User: A phenylalanine juts from a helix in the middle of this site, on a cyanobacterial coenzyme Q-binding protein, COQ10 START domain-containing. How does this antibody Fv meet it?

Target: MSEWLEHTVQVEVEQPIDRVWQLWADVEQLPNWMNWITSVQVLENQPELSRWTLSTAGLQFSWKSKITKQIPNQIIQWESIDGLPNRGAIRFYDRATSTIVKMTISYAVPELLARVMNTPFVGRFVESTIQADLDRFRDYAMR

Starting antibody: VH: EVTLKESGPALVKPTQTLTLTCTFSGFSLSKGLVAVGWIRQPPGKALEWLANILPNDEKHYNPSLKNRLTISKDTSKNQVVLTMTNMDPVDTATYYCARLRPFGFDVWGQGTMVTVSS VL: DIQMTQSPSSLSASVGDRVTITCLASEDINIPLAWYQQKPGKAPKLLIYAASTLQSGVPSRFSGSGSGTDYTLTISSLQPEDFATYYCQQLYDTTLTFGGGTKVEIK

Folding the sequences together gives this model.
């Protein structure tokens, strides 16, 4: 039986929501700020599908994702259809002169491995990694 | 190949501030699921964890030394710096920096001996 | 803080002996425990992580077991190169703590 682990991070970006949306909506550009994502390749003639490659510590993972919801300036939602089971959403909130980007990522691990991964230390470690990428987006968007 | 190397003074006087630099190569703190930590070992004694710095600049300190320790990083130089204030002869030890993965310190520097004496 | 009580503090054994080292946590750490080997004058080396998983390149005579508060490192047939001090470390909470060490000496 698999257990799903979930992490939510957010950042406030001093940019209009239209600009922030445009950066995230072009998913092939995500590696420009998501440092541990090696590539995202939208499949030819299937724009709702993309192949994601992640690299960390000499290990490489790849999976296909399907966009399940995409509402301009509101949400991009996905789920994997092969490879590493994962799903997530990027939500956008308008704060007049700034935009809040809130990212929720979930992934499945075997129940035994989830017990060691769902600890205070590992939890901070994983969230720190995801938050660092989101902080890079804030810097990238201000260029 | 992953390497880490400690640098700093070999001798420090009591009350002075120790500054140690860890220079690493073969990995990046920005690639995720990797951190750097500091551990010390007085001569003939056990290992003692001091501090970690995580990818989002989150920091964890040994609570018994928390008021004396500061850890920081410079990702452009592949460096992590530890500062320890108000040094005392009991702080004489070998100081290690090491790569921290979620389940342990998997690569260590060779260590640098710091002696605190008048 | 989670305290790690390691025993024995030292032991003497002959080549070929089965050696067992224990580590007790002051509270349930739910398996994120590492074992390190340190030879004289050298930096520690990771042997085992997550209580029982061998680090790459570690000989199969080393094994780890345990859960909850009780953890064990076993060397099934002690070799001359295993003369070292062994440390456990918990990585459950954000204050990482080491055991006091076990010095393994050859008889």
């Amino acid at each position: 039986m698999s257990e799903w682990l979930e992490h939510t991070v957010q950042v406030e970006v001093e940019q209009p929501i239209d600009r922030v949306w445009q950066l995230w909506a072009d998913v092939e550009q995500l590696p420009n700020w998501m440092n541990w994502i090696t590539s995202v390749q939208v499949l030819e003639n299937q724009p709702e599908l993309s192949r994601w490659t992640l690299s960390t510590a000499g290990l490489q993972f790849s999976w296909k994702s399907k966009i399940t919801k995409q509402i301009p300036n509101q949400i991009i939602q996905w789920e994997s259809i092969d490879g590493l089971p994962n799903r997530g959403a990027i939500r956008f909130y308008d704060r007049a002169t700034s935009t809040i980007v809130k990212m929720t990522i979930s992934y499945a691990v075997p129940e035994l491995l989830a017990r060691v991964m769902n600890t205070p230390f590992v939890g901070r470690f994983v969230e720190s990694t995801i938050q660092a990428d989101l902080d890079r987006f804030r810097d990238y968007a201000m260029r | 190949e992953v390497t880490l190397k400690e640098s700093g003074p070999a001798l420090v006087k009591p009350t002075q501030t120790l500054t140690l630099t860890c220079t690493f190569s073969g990995f990046s703190l920005s690639k995720g699921l990797v951190a750097v930590g500091w551990i010390r070992q007085p001569p003939g004694k056990a290992l003692e964890w001091l501090a970690n710095i995580l990818p989002n600049d989150e920091k964890h300190y040994n609570p018994s030394l928390k008021n004396r320790l500061t850890i920081s990083k410079d990702t452009s130089k592949n460096q992590v710096v530890l500062t320890m204030t108000n040094m005392d002869p009991v702080d004489t030890a070998t100081y290690y920096c090491a790569r921290l993965r979620p389940f342990g310190f998997d690569v260590w520097g060779q260590g640098t001996m710091v002696t605190v004496s008048s | 803080d989670i305290q790690m009580t390691q025993s024995p503090s030292s032991l003497s054994a002959s080549v070929g002996d089965r050696v067992t080292i224990t580590c007790l946590a002051s509270e349930d750490i739910n398996i994120p425990l590492a074992w390190y080997q340190q030879k004289p004058g050298k930096a520690p080396k990771l042997l085992i992580y997550a209580a029982s998983t061998l680090q790459s390149g570690v000989p199969s005579r080393f094994s780890g077991s345990g859960s909850g508060t009780d953890y064990t490192l076993t060397i099934s047939s002690l070799q001359p190169e295993d003369f070292a001090t062994y440390y456990c470390q918990q990585l459950y909470d954000t204050t990482l703590t080491f055991g006091g060490g076990t010095k393994v000496e050859i008889k």

Expert: That residue is target F121, numbering each chain sequentially rather than by an antibody scheme. Light-chain L91 and L96 and heavy-chain L100 surround it, while the heavy-chain loops follow the helix past target R124, F125 and T129. Every structure and binding outcome here is a model's prediction, with no assay behind it.

User: Heavy-chain G32 only grazes target T129. What does G32→L do?

Expert: The prediction is essentially unchanged, so the parent sequence, the best design so far, stays. Leucine reaches target W36 and T56, but heavy-chain L33 loses its backbone hydrogen bond to target T129, perhaps cancelling the gain.

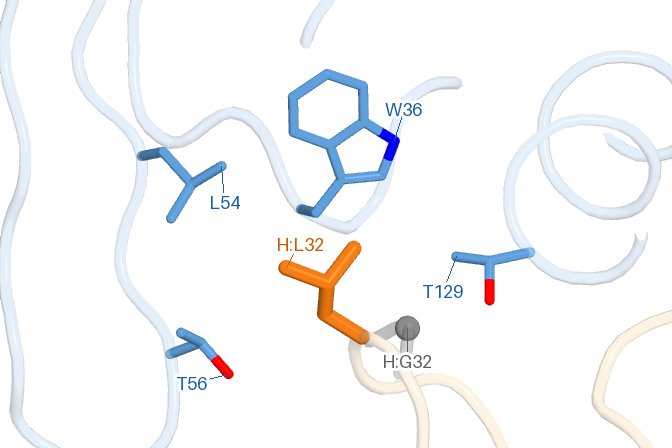
Heavy-chain G32→L, old residue gray and new orange, with target W36, L54, T56 and T129 in blue. Here and below, any dashes link polar atoms that lie close in one sampled model; the text counts only contacts that most of the models share.

User: Heavy-chain E58 forms a salt bridge with target R124, and heavy-chain R101 skims target F121 and F125. What about E58→W with R101→I?

Expert: This mutant ties in silico and is set aside. Tryptophan lies against target R124, E127 and S128, possibly replacing charge pairing with surface contact. Isoleucine remains peripheral.

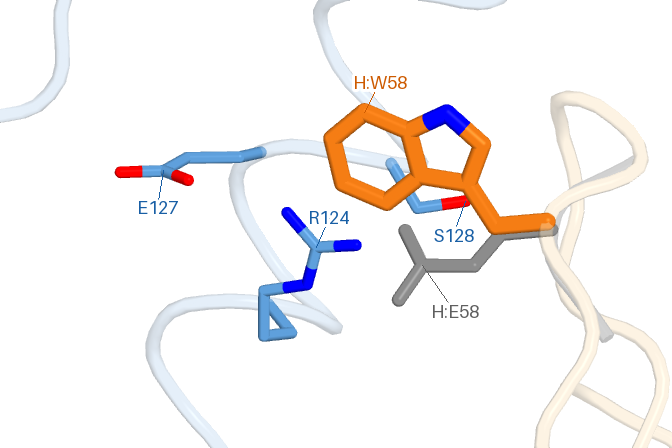
Heavy-chain E58→W beside target R124, E127 and S128.

User: Light-chain N30 hydrogen-bonds to target R115, and light-chain P32 brushes target V116 and T119. How do N30→I and P32→L fare?

Expert: Together they are predicted to stabilize the complex, and both enter the parent sequence. Isoleucine rests on target R115, and leucine on target T119 and V122. Better coverage of this largely nonpolar patch may explain it, though neither swap is tested alone.

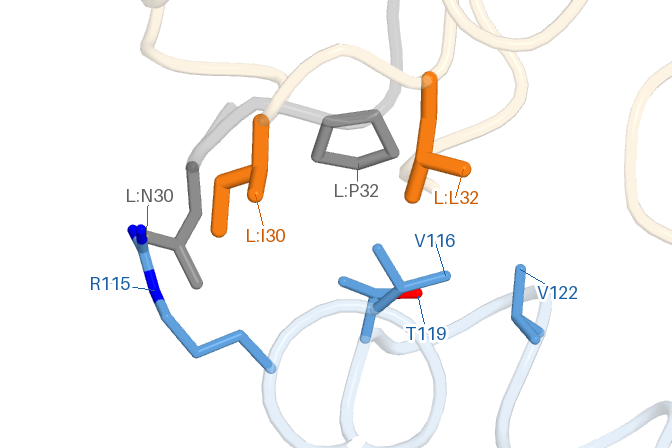
Light-chain N30→I and P32→L with target R115, V116, T119 and V122.

User: Light-chain L32 now covers target T119 and V122, and light-chain L91 meets target F121. And L32→F with L91→D?

Expert: The mutant underperforms severely in silico and is dropped. No reliable bound arrangement emerges, so its contacts are unknown. Burying a charge against target F121 could be costly, as could crowding from the new ring.

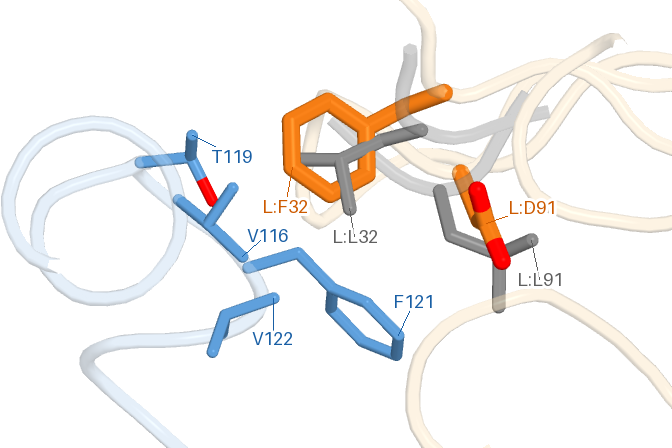
Light-chain L32→F and L91→D with target V116, T119, F121 and V122.

User: Heavy-chain E58 still pairs with target R124, while light-chain T94 hardly reaches target P120, F121 and R124. What of E58→Y plus T94→W?

Expert: The pair is expected to hurt and is not kept. Tyrosine contacts target R124, E127 and S128. Tryptophan hydrogen-bonds to the target P120 backbone and touches target F121, R124 and F125. Losing the salt bridge and some neighboring heavy-chain packing may outweigh these additions.

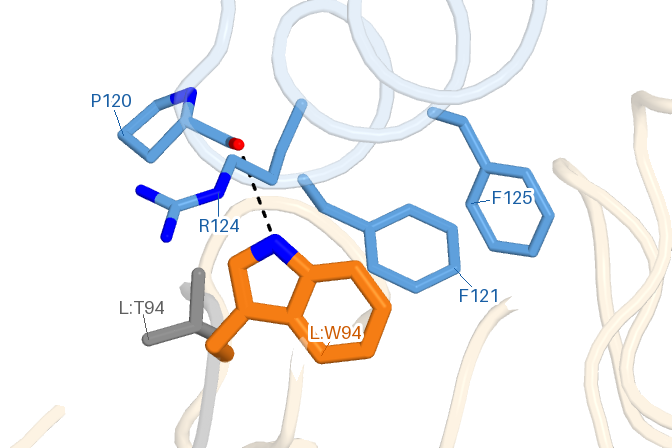
Light-chain T94→W with target P120, F121, R124 and F125.

User: Heavy-chain L33 leans on target T129, and heavy-chain P55 on target S128 and T129. What follows from L33→A and P55→G?

Expert: They are predicted to destabilize the complex, so the parent sequence stands. Alanine's backbone hydrogen-bonds to target T129, but glycine scarcely meets target S128. Smaller side chains probably sacrifice packing, and glycine may loosen the loop.

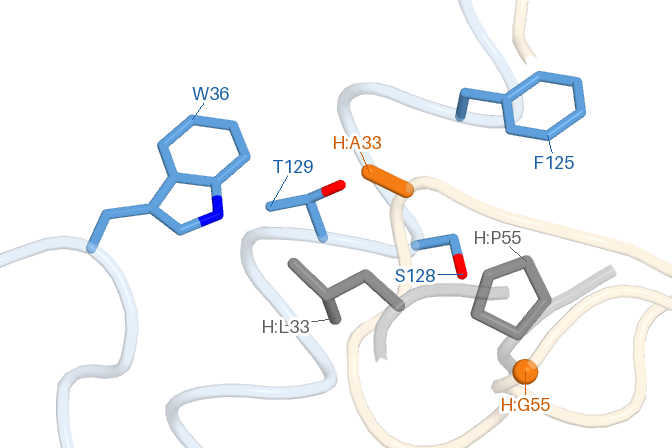
Heavy-chain L33→A and P55→G near target W36, F125, S128 and T129, with the old binder overlaid on the new pose.

User: Heavy-chain L54 sits against target R124, F125 and S128. How does L54→F compare?

Expert: It underperforms in silico, and leucine stays. The ring keeps target F125 and S128 but loses R124, and heavy-chain P55 leaves target S128, suggesting an awkward fit.

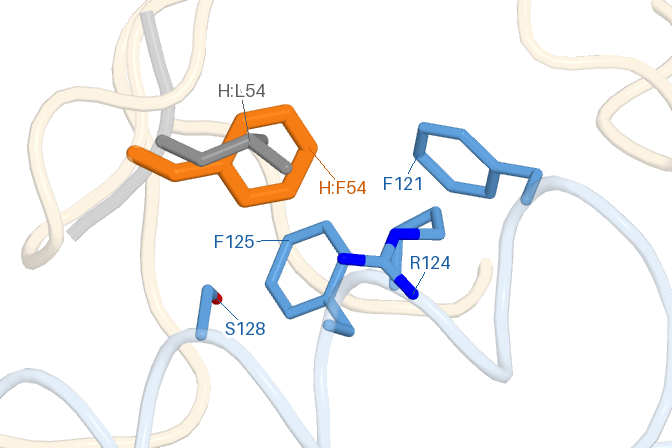
Heavy-chain L54→F among target F121, R124, F125 and S128.

User: Heavy-chain N56 touches target S128 and Q131, whereas heavy-chain F105 has no consistent target contact. What about N56→D with F105→I?

Expert: This mutant outperforms the parent sequence in silico and replaces it. Aspartate keeps those contacts, hydrogen-bonds to target S128 and forms a salt bridge with target R124. Charge complementarity is a plausible cause, although an indirect contribution from isoleucine cannot be excluded.

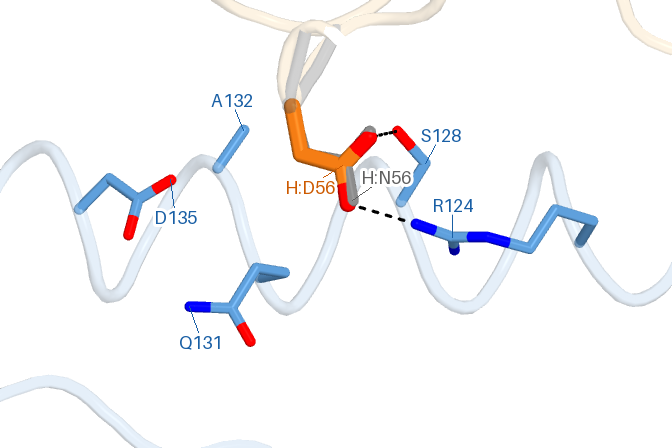
Heavy-chain N56→D with target R124, S128, Q131, A132 and D135.

User: Light-chain I31 grazes target V116. Light-chain Y92 covers target T119 and P120 and shares a backbone hydrogen bond with target F121. What do I31→L and Y92→D do?

Expert: Together they are expected to hurt, so neither stays. Leucine merely brushes target L112. Aspartate retains the backbone bond and target T119 but loses P120, and its charge may suit this nonpolar neighborhood poorly.

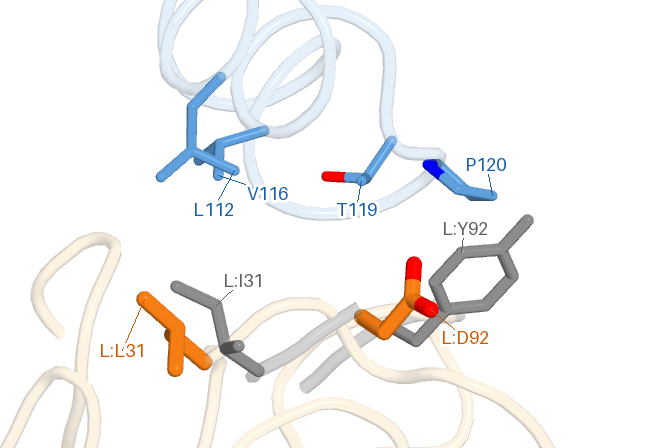
Light-chain I31→L and Y92→D with target L112, V116, T119 and P120.

User: Heavy-chain L54 currently contacts target R124 and S128. And L54→Y?

Expert: That swap is predicted to destabilize the complex and is discarded. Tyrosine meets target R124 and F125, while heavy-chain P55 loses target S128 and T129. As with phenylalanine, a ring seems to disturb the neighboring proline's fit.

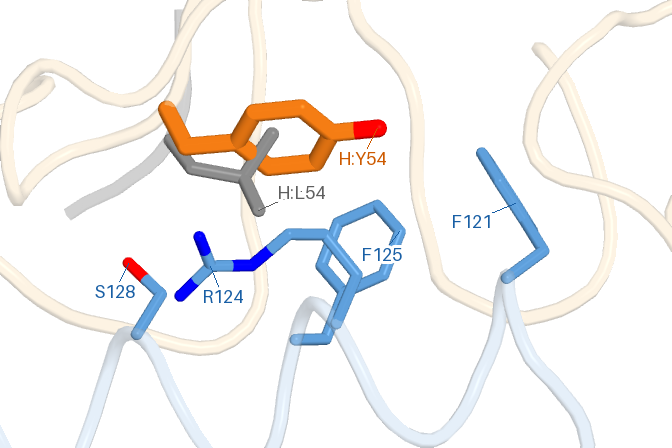
Heavy-chain L54→Y among target F121, R124, F125 and S128.

User: Light-chain L91 presses against target F121. What happens with L91→F?

Expert: Predicted stability holds level, and leucine remains. The ring also contacts target F121, but heavy-chain L100 loses that contact while heavy-chain F103 gains target V122. Packing appears simply redistributed.

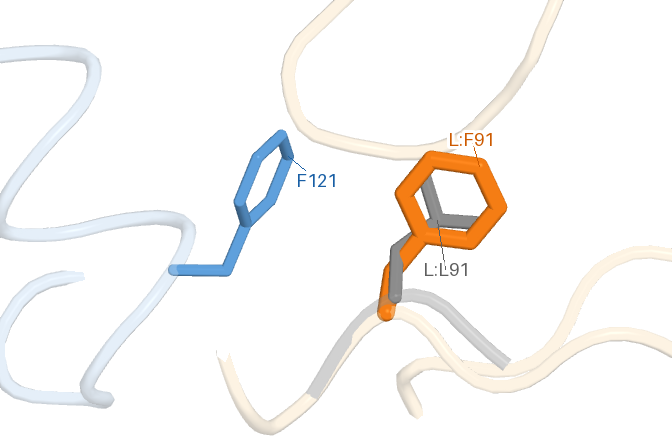
Light-chain L91→F beside target F121.

User: Heavy-chain E58 both lies along target R124 and pairs with its charge. What about E58→D?

Expert: It is expected neither to help nor to hurt, so glutamate stays. The shorter acid keeps the salt bridge without the packing, which apparently matters little.

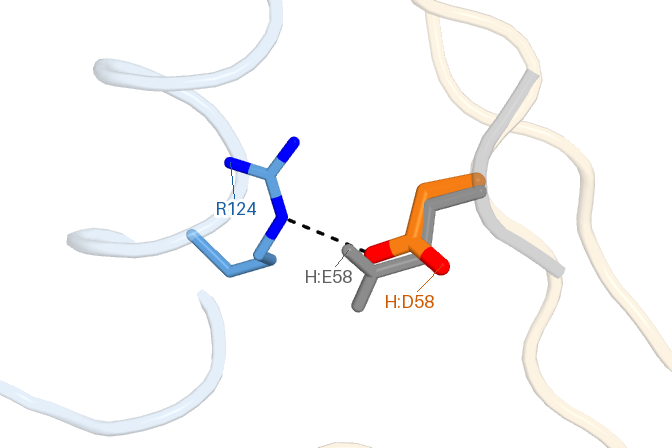
Heavy-chain E58→D beside target R124.

User: Heavy-chain S30 hydrogen-bonds through its backbone to target R136, and heavy-chain F103 rests on target V116. How do S30→G and F103→M fare?

Expert: They match the parent sequence in silico and are not adopted. Glycine preserves the bond, which needs no side chain. Methionine only skims target V116, a loss perhaps offset by new heavy-chain contacts with target T129 and A132.

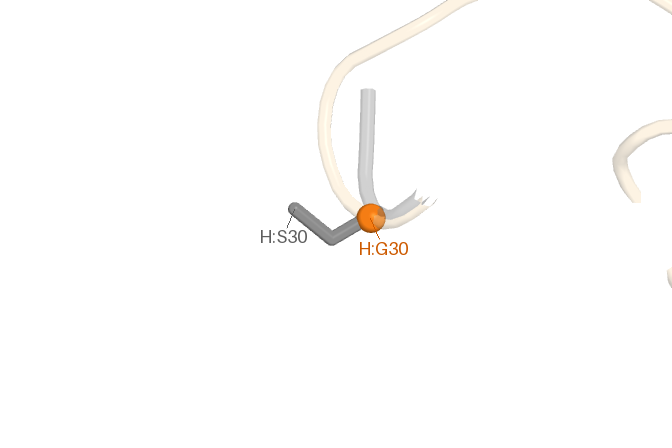
Heavy-chain S30→G, with no target residue near enough to draw.

User: The heavy-chain K31 backbone bonds to target N35 and R136, and light-chain Y92 still engages target T119, P120 and F121. What of K31→N with Y92→V?

Expert: No real change is predicted, and the parent sequence stands. Asparagine keeps the bond to target N35. Valine retains target T119 and the F121 backbone bond but loses P120, hinting that this loss alone does not explain the earlier aspartate mutant.

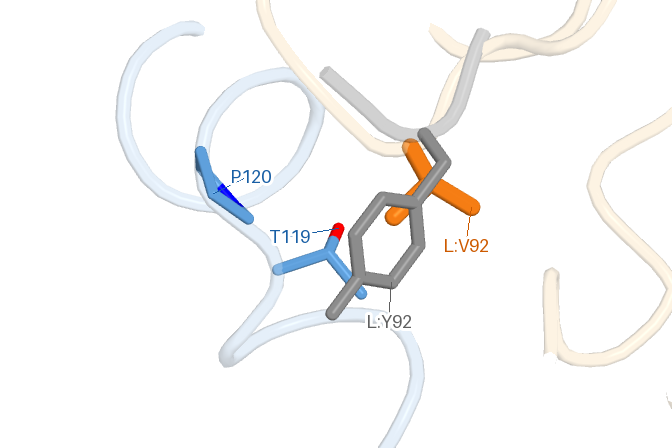
Light-chain Y92→V with target T119 and P120.

User: Heavy-chain L33 now makes only glancing contact with target F125 and T129. What does L33→H do?

Expert: This swap is expected to help, and it joins the parent sequence. Histidine nestles against target N35, W36 and T129 and hydrogen-bonds to target D133. A polar ring probably suits this mixed surface, even though heavy-chain D56 loses its hydrogen bonds to target S128.

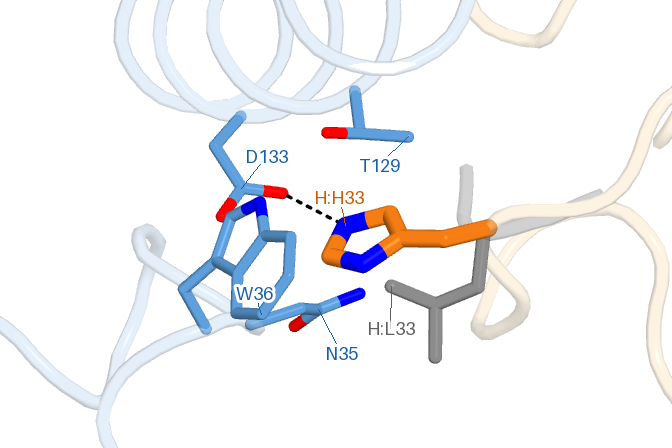
Heavy-chain L33→H with target N35, W36, T129 and D133.

User: Light-chain D93 sits at the fringe of target P120 and F121. And D93→L?

Expert: The mutant comes out about even in silico and is left behind. Leucine settles on target P120, and heavy-chain hydrogen bonds shift elsewhere. The contacts do not clearly explain the tie.

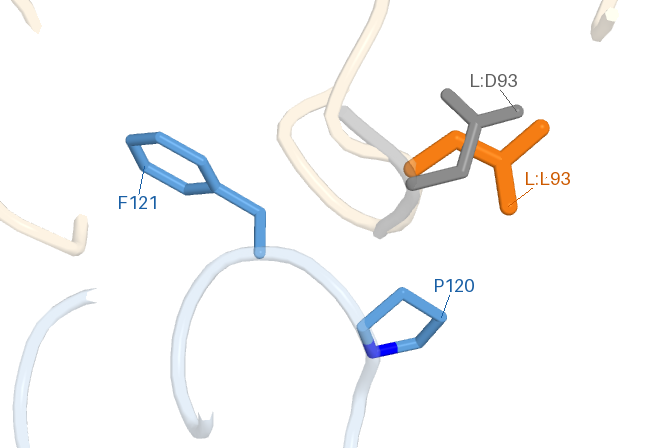
Light-chain D93→L with target P120 and F121.

User: Which design is best overall, and what does this target want?

Expert: The best carries light-chain N30→I and P32→L with heavy-chain L33→H, N56→D and F105→I. It far outperforms the start in silico, with a confidently modelled interface.

Its sequence: VH: EVTLKESGPALVKPTQTLTLTCTFSGFSLSKGHVAVGWIRQPPGKALEWLANILPDDEKHYNPSLKNRLTISKDTSKNQVVLTMTNMDPVDTATYYCARLRPFGIDVWGQGTMVTVSS VL: DIQMTQSPSSLSASVGDRVTITCLASEDIIILLAWYQQKPGKAPKLLIYAASTLQSGVPSRFSGSGSGTDYTLTISSLQPEDFATYYCQQLYDTTLTFGGGTKVEIK

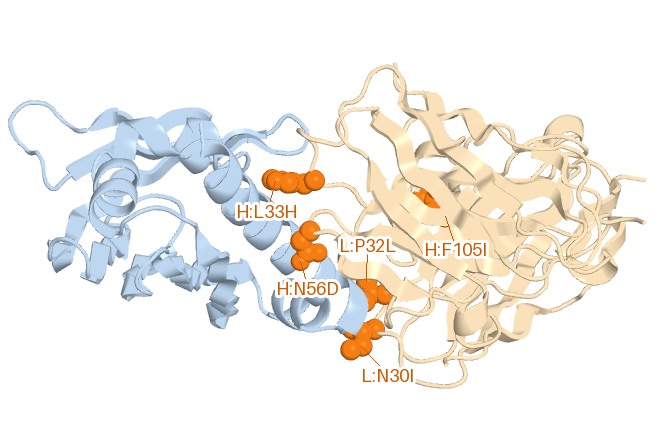
The whole final complex, target pale blue and binder pale orange, with changed side chains as orange spheres.

The predictions favor nonpolar side chains around target F121, supplied by light-chain L91 and L96 and heavy-chain L100, alongside a backbone hydrogen bond from light-chain position 92. They also favor aliphatic residues at light-chain 30 and 32, tested as a pair, with the latter covering target V116, T119 and V122.

Farther along the helix, the preference turns polar: acids at heavy-chain 56 and 58 face target R124, and histidine at heavy-chain 33 links target W36 and D133. Compact heavy-chain L54 and P55 provide packing around target S128.

The predictions argue against aromatic rings at heavy-chain 54. Less certainly, because the swaps come paired, they disfavor acids at light-chain 91 or 92, a ring at light-chain 32, shrinking heavy-chain 33 and 55 together, and combining large aromatics at heavy-chain 58 and light-chain 94.